Substitutions in a minibinder against UDP-glucose 4-epimerase

A tryptophan, set on a β-strand beside a partly hydrophobic helix, was the most distinctive residue of this site on UDP-glucose 4-epimerase from Burkholderiaceae. All structures and binding outcomes described here were computed, and none came from measurement.

Target sequence: MTLNGHIDATGWSVDARTSPTPEGGFSCEIVVAHEAAQQRTTHTFVHHRTFKTEHEALLEGLREGMVWVDLRHRHAFDM

Starting binder, 85 residues: NAHRKPPENGRRIIRIELFDDGTGLRTIIDIYEDGPDADIFFFFNGRQVKAESVPLDNLPRVIRRAFELAFALGPQLTREYLNSQ

Here is the predicted structure of the unmutated complex.
């Protein structure tokens, strides 16, 4: 069973997908995309923690992706 | 067209979609440039079954709130779908 989240915004997006783990919890894979000036970059990572429930995993995955994108946007404007 | 009213708020700047591969449940959260609220729509098998507006304090909090609402609703709708087959 997988739960999916997709955030679509001007200049960036976050995708998150949960998966059950052999240990009995849930992991979340996160794909962030962001446009800076002249190019689109993507970054894929797995949340460093596993979670007891699928919705916790998705919530924390989307939150982490949004934090990652927010930091990248601040760097782009500072430059 | 008649499926959905045109947006009355300012420009939509963020759309969030949450969905389960195994059910027909989809949650859509729209966030607007000018509005103090975010709109949350709940769809089951392509049909809107609920809509709410929640205050927009900050983006991470709104997304967490929308998740909490969606997940509180999801198991109930899933049971109703299975019982209706």
């Amino acid at each position: 069973m997988t739960l999916n989240g997709h955030i679509d915004a001007t200049g960036w997006s976050v995708d998150a997908r949960t998966s059950p783990t052999p240990e009995g919890g849930f992991s979340c894979e996160i794909v962030v995309a962001h446009e800076a000036a002249q190019q689109r970059t993507t970054h894929t990572f797995v949340h460093h923690r596993t979670f007891k429930t699928e919705h916790e995993a998705l919530l924390e995955g989307l939150r982490e992706g949004m934090v990652w994108v927010d930091l990248r946007h601040r760097h782009a404007f500072d430059m | 067209n008649a499926h959905r009213k045109p947006p009355e708020n300012g420009r939509r700047i963020i759309r969030i979609e949450l969905f389960d591969d195994g059910t027909g449940l989809r949650t859509i959260i729209d966030i607007y440039e000018d509005g103090p609220d975010a709109d949350i729509f709940f769809f089951f098998n392509g049909r809107q079954v609920k809509a709410e507006s929640v205050p927009l304090d900050n983006l991470p909090r709104v997304i967490r709130r929308a998740f909490e609402l969606a997940f509180a609703l999801g198991p109930q709708l899933t049971r109703e779908y299975l019982n209706s087959q």

The binder's first strand and the following loop paired with the target's backbone from Thr2 to Asp8, while its helix lay against the target's helix. Each design was compared with the parent, meaning the best design up to that point, and its substitutions were carried forward only if it became the new parent.

The first design carried P60F in the binder's helix, where proline had only grazed target Met66. Binding after P60F was predicted to improve, and this design became the parent. Phe60 packed against target Leu59, Arg63 and Met66. The ring probably buried more surface, and removing proline may also have steadied the helix.

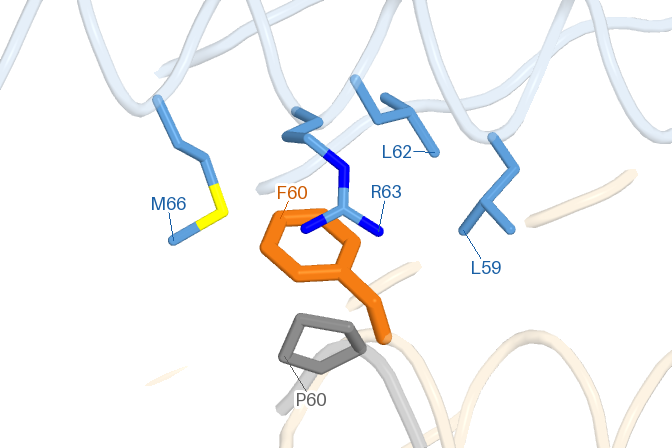
P60F near target Leu59, Leu62, Arg63 and Met66, with the old binder laid onto the new pose, the old side chain gray, the new one orange and target residues blue. Only one of the repeated predictions is pictured each time, with dashes for its possible hydrogen bonds; the discussion ignores those that don't recur across predictions.

F60N exchanged that ring, with its three target neighbors, for a small amide. As a variant of the parent, it was a weaker predicted binder. Asn60 only brushed target Leu59 and Arg63, suggesting that this position needed nonpolar bulk as well as a backbone free of proline.

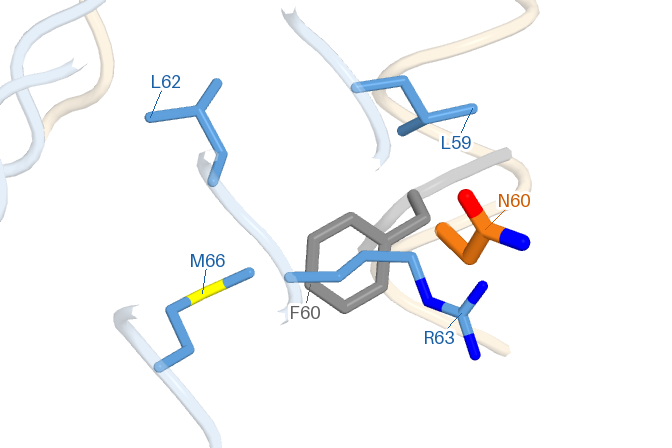
F60N beside target Leu59, Leu62, Arg63 and Met66.

I14V+F19Q altered the binder's strand, where Ile14 lightly touched target Ile7, Asp8, Ala9 and Trp12, and Phe19 packed and paired with target Asn4. The computed effect on binding was neutral. Val14 stayed in light contact, and Gln19 lost the packing but kept the backbone hydrogen bond, which was probably the more important interaction.

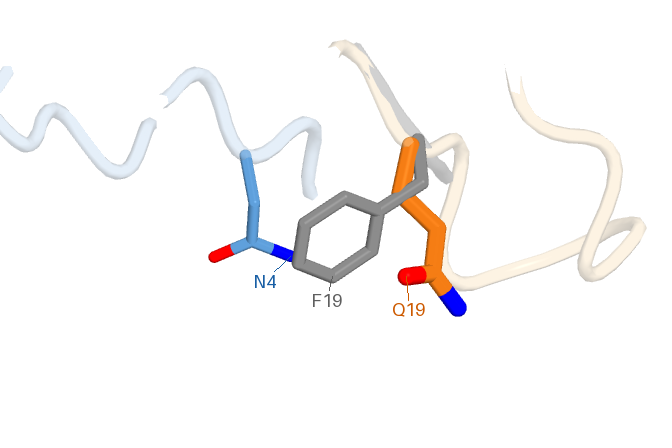
F19Q beside target Asn4.

F67L replaced a helix residue that rested on target His55 and Leu58. Predicted binding after F67L improved, making this design the parent. Leu67 settled against target Leu59 instead. A smaller, branched side chain may have fitted better between the helices, although the contacts alone did not explain the gain.

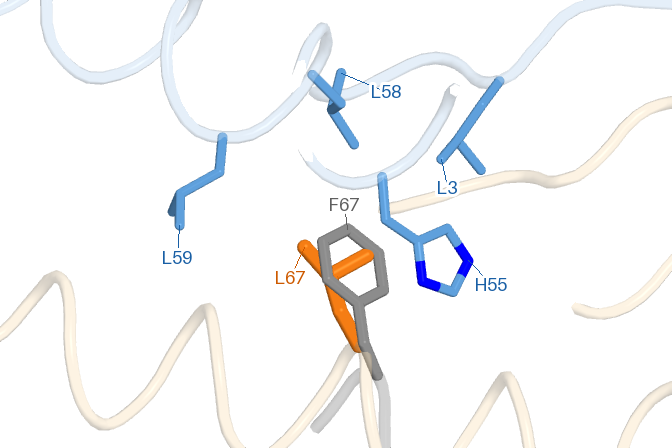
F67L among target Leu3, His55, Leu58 and Leu59.

L18H changed a strand residue in faint contact with target Asn4, Gly5, Leu58 and Leu62. This variant was modelled as a weaker binder than the parent. His18 lay against target Met1 and Leu3, and the binder shifted: target Asp8 paired with binder Ile13 in place of Arg15, and target His6 with binder Arg15 in place of Glu17. The strand had slipped by two residues, perhaps because a polar ring was poorly suited to the leucines nearby.

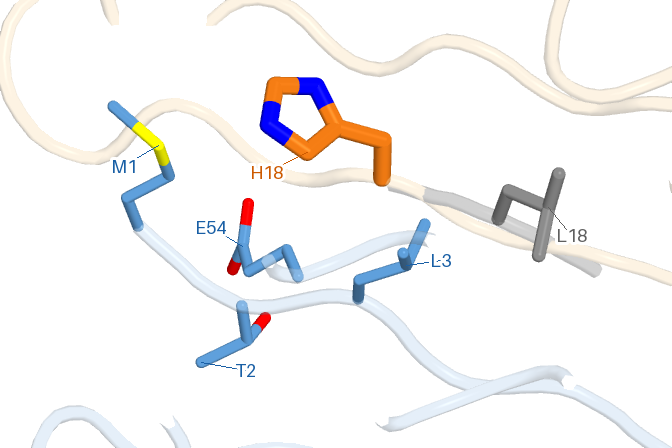
L18H near target Met1, Thr2, Leu3 and Glu54, with the old binder overlaid on the new pose.

F71N replaced a ring on the binder's helix that leaned on target His55. Judged against the parent, its predicted effect was neutral. Asn71 still packed against His55, so that contact apparently did not require an aromatic side chain.

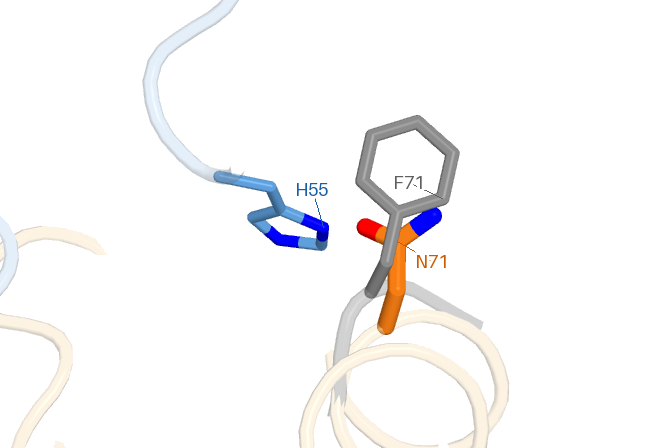
F71N beside target His55.

D21E lengthened an acidic loop residue that hydrogen-bonded to target Thr2 and Asn4. Binding after D21E was computed to be stronger, and the design became the parent. Glu21 kept both partners and added a salt bridge to target Arg17. The extra methylene group probably brought the carboxylate within reach of that positive charge.

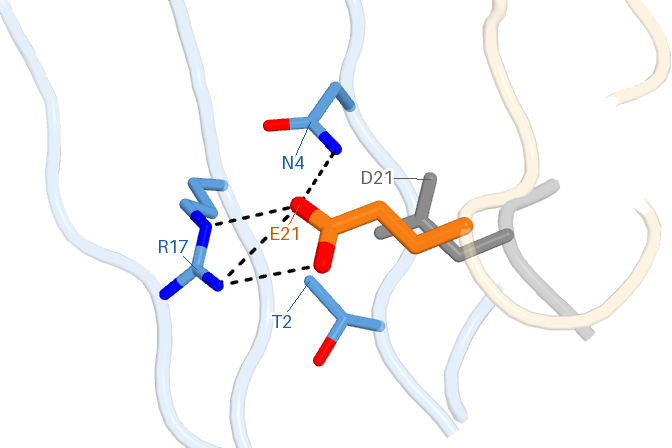
D21E with target Thr2, Asn4 and Arg17.

R15Q removed a charge from a strand residue paired with target Asp8. The variant was expected to bind as well as the parent. Gln15 made the same backbone hydrogen bond, a kind of contact that needs no particular side chain.

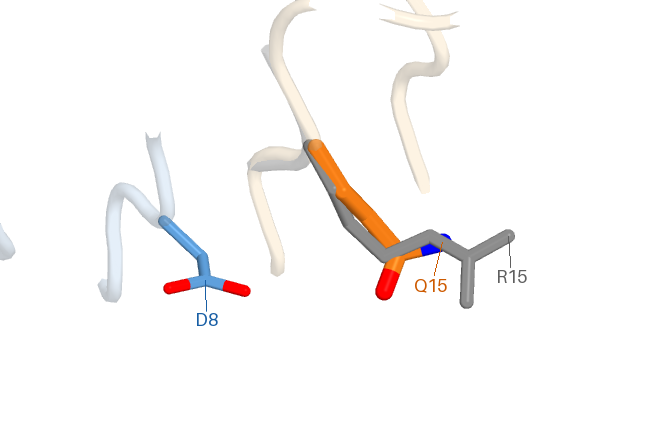
R15Q beside target Asp8.

N83A shortened a helix residue near the binder's C-terminus that had no lasting contact with the target. Its modelled effect on binding was neutral. Ala83 had no such contact either, and presumably lay too far away to matter.

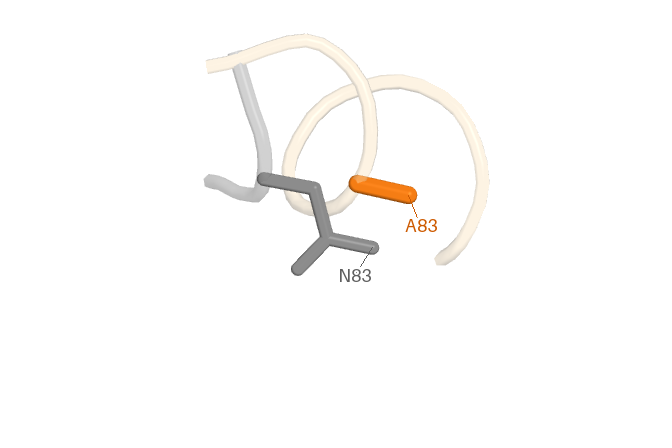
N83A, with no target residue close enough to be drawn.

L59W enlarged a residue of the binder's helix that sat against target Phe77 and Met79. Binding after L59W was predicted to decline. Trp59 reached target Trp12, Met66 and Met79, but binder Ile63 exchanged target Ile7 and Met66 for target Leu59, and binder Leu67 exchanged target Leu62 for His55. The bulky indole may have made its contacts at the expense of better packing nearby.

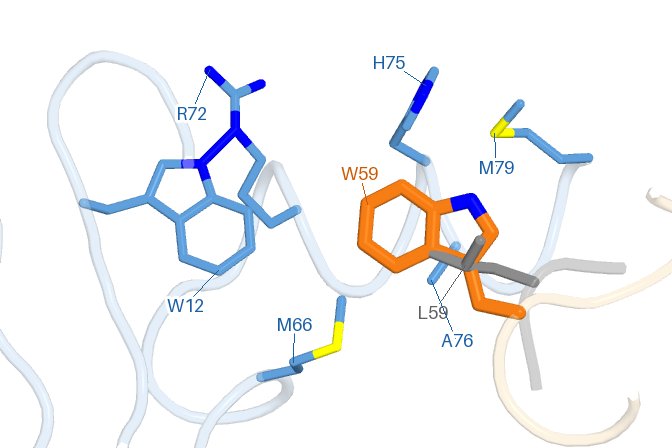
L59W near target Trp12, Met66 and Met79, with the old binder overlaid on the new pose.

F19H+G22K changed the strand residue paired with target Asn4 and a loop glycine that skimmed target Thr2. The variant was an equally effective binder in the prediction. His19 preserved the backbone bond and Lys22 hardly engaged Thr2, so neither side chain seemed to add much.

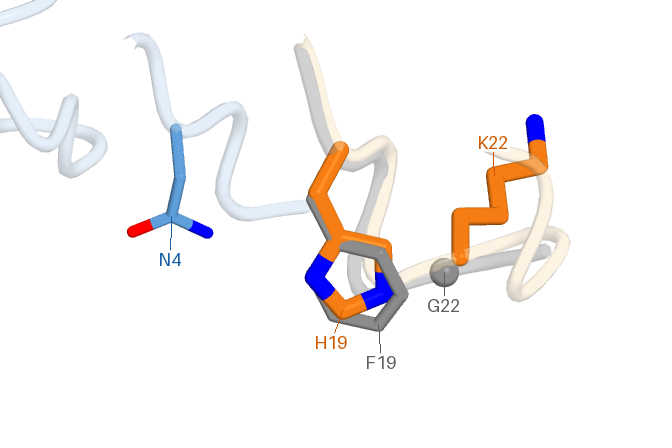
F19H+G22K with target Asn4.

E21T+I63W altered both the loop glutamate, which held target Thr2, Asn4 and Arg17, and a helix isoleucine lying against target Ile7 and Met66. The predicted effect was a large reduction in binding. Thr21 made only a hydrogen bond to the Thr2 backbone. Trp63 added contacts with target Leu59 and Leu62, while binder Leu67 lost its hold on the latter. The missing salt bridge, crowding between the helices or both could have been responsible.

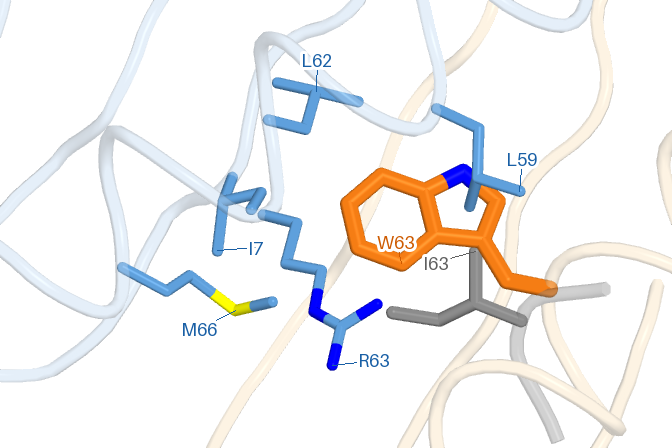
I63W among target Ile7, Leu59, Leu62 and Met66, with the old binder overlaid on the new pose.

I13L changed a strand residue in glancing contact with target Asp8, Ala9, Thr10 and Met79. Computed binding after I13L was unchanged. Leu13 packed against Met79, but a contact with the very end of the target chain may have been worth little.

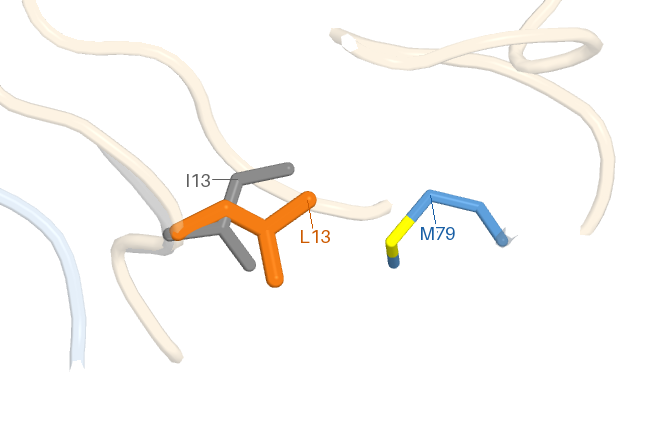
I13L beside target Met79.

F71A removed a ring that, in this parent, lay across target His55, Leu58 and Leu59. The variant was predicted to match the parent. Ala71 scarcely reached His55, but new packing elsewhere, including binder Phe60 against target Leu62, may have compensated.

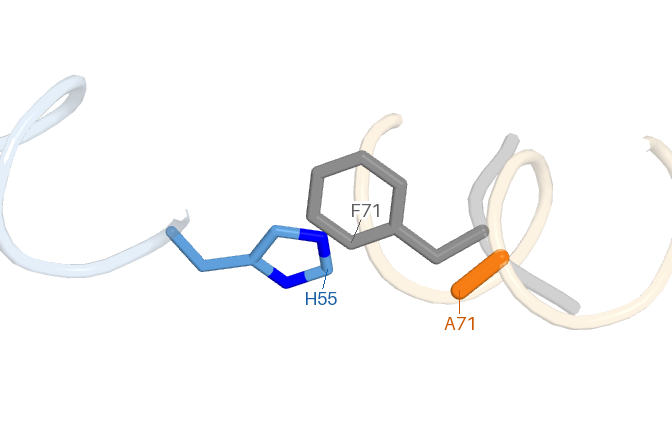
F71A near target His55, with the old binder overlaid on the new pose.

L59Y replaced the binder leucine next to target Phe77 and Met79. Its expected effect on binding was neutral. Tyr59 retained only Phe77, but unlike tryptophan it left the packing of binder Ile63 and Leu67 intact, which may explain why it was tolerated.

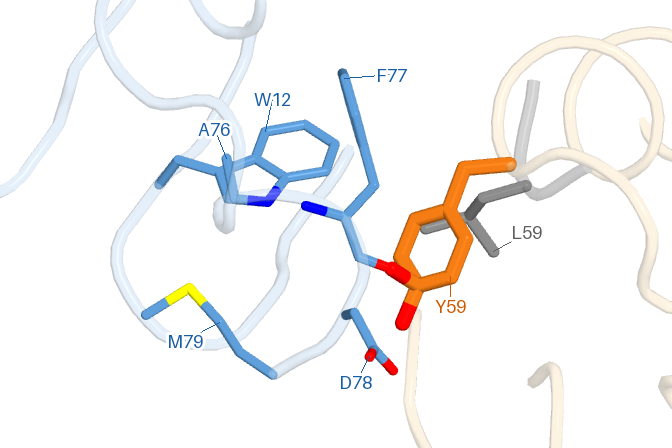
L59Y near target Trp12, Phe77 and Met79.

I14A+E17R changed two strand residues: Ile14, now packed against target Ile7, Ala9 and Trp12, and Glu17, paired with target His6. Modelled binding after these substitutions was unchanged. Binder Arg17 kept the backbone bond and also lay against His6. Ala14 made little contact, but binder Phe60 gained target Trp12, Val69 and Asp70, possibly offsetting the loss.

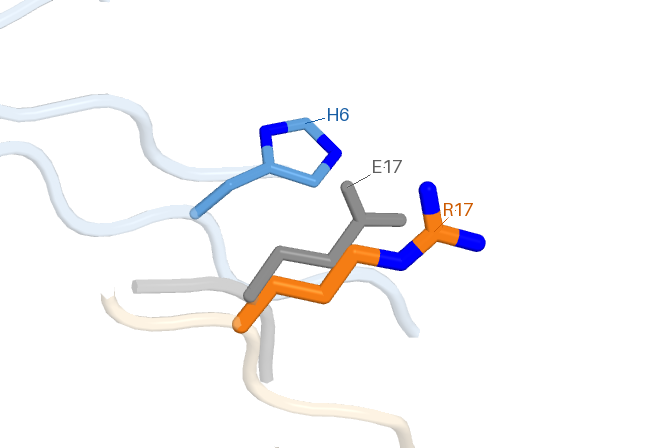
E17R beside target His6.

I14A+F71R combined the same shortening of Ile14 with replacement of the ring on target His55, Leu58 and Leu59. This variant was a stronger predicted binder and became the parent. Arg71 packed against target Leu59 and formed a salt bridge with target Glu60, while binder Phe60 again reached target Trp12 and Val69. Arginine's nonpolar stem and charged tip plausibly suited a leucine next to a glutamate, although F71R was never tested alone and could not be given sole credit.

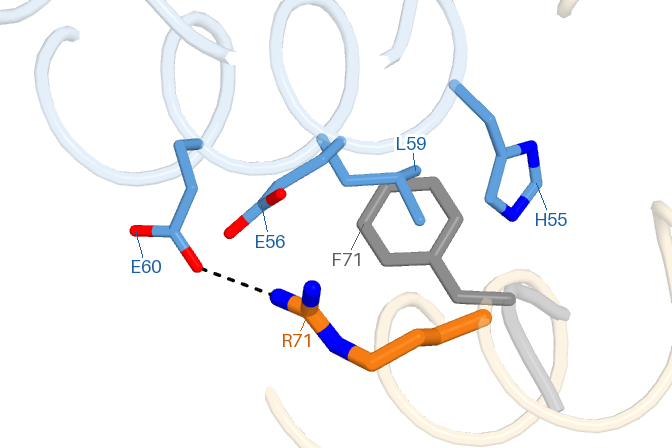
F71R near target His55, Glu56, Leu59 and Glu60, with the old binder overlaid on the new pose.

E17R, on its own, reversed the charge of the strand residue paired with target His6. Against the new parent, its computed effect was neutral. The arginine kept the backbone pairing and added a hydrogen bond to His6, which perhaps did little more than replace a bond to water.

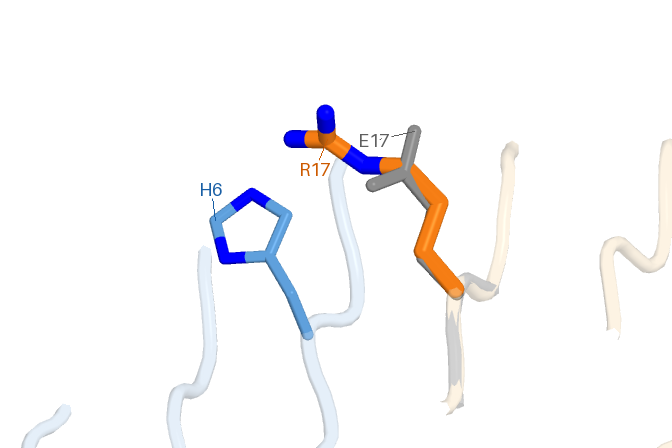
E17R with target His6.

The best design overall carried I14A+D21E+P60F+F67L+F71R. It was predicted to bind far better than the starting binder, and its interface was modelled with confidence.

Final binder: NAHRKPPENGRRIARIELFDEGTGLRTIIDIYEDGPDADIFFFFNGRQVKAESVPLDNLFRVIRRALELARALGPQLTREYLNSQ

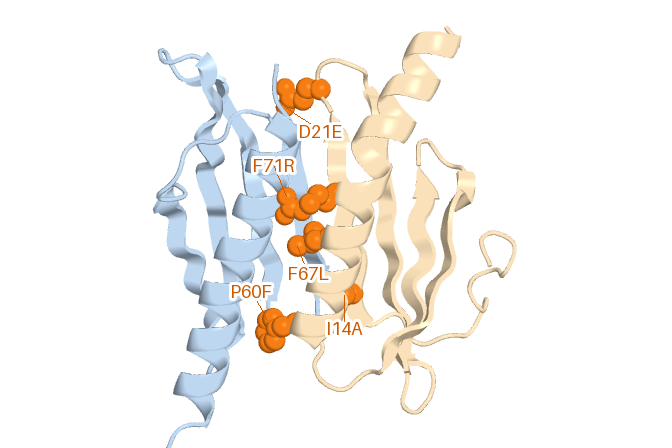
The final complex, with the target pale blue, the binder pale orange and side chains that differ from the start shown as orange spheres.

The predictions favored a binder whose strand paired through positions 15, 17 and 19 with target Asp8, His6 and Asn4. Those positions accepted varied side chains, while nonpolar Ile16 and Leu18 between them packed against target Ile7 and Leu58. In the adjoining loop, position 21 did best with an acid long enough to reach target Arg17.

On the binder's helix, the models favored phenylalanine at 60, isoleucine at 63 and leucine at 67, together covering target Ile7, Trp12, Leu62, Met66 and Val69. Arginine at 71, facing target Glu60, was favored in combination with alanine at 14. The predictions disfavored histidine at 18, proline or asparagine at 60, tryptophan at 59 and, most strongly, threonine at 21 together with tryptophan at 63.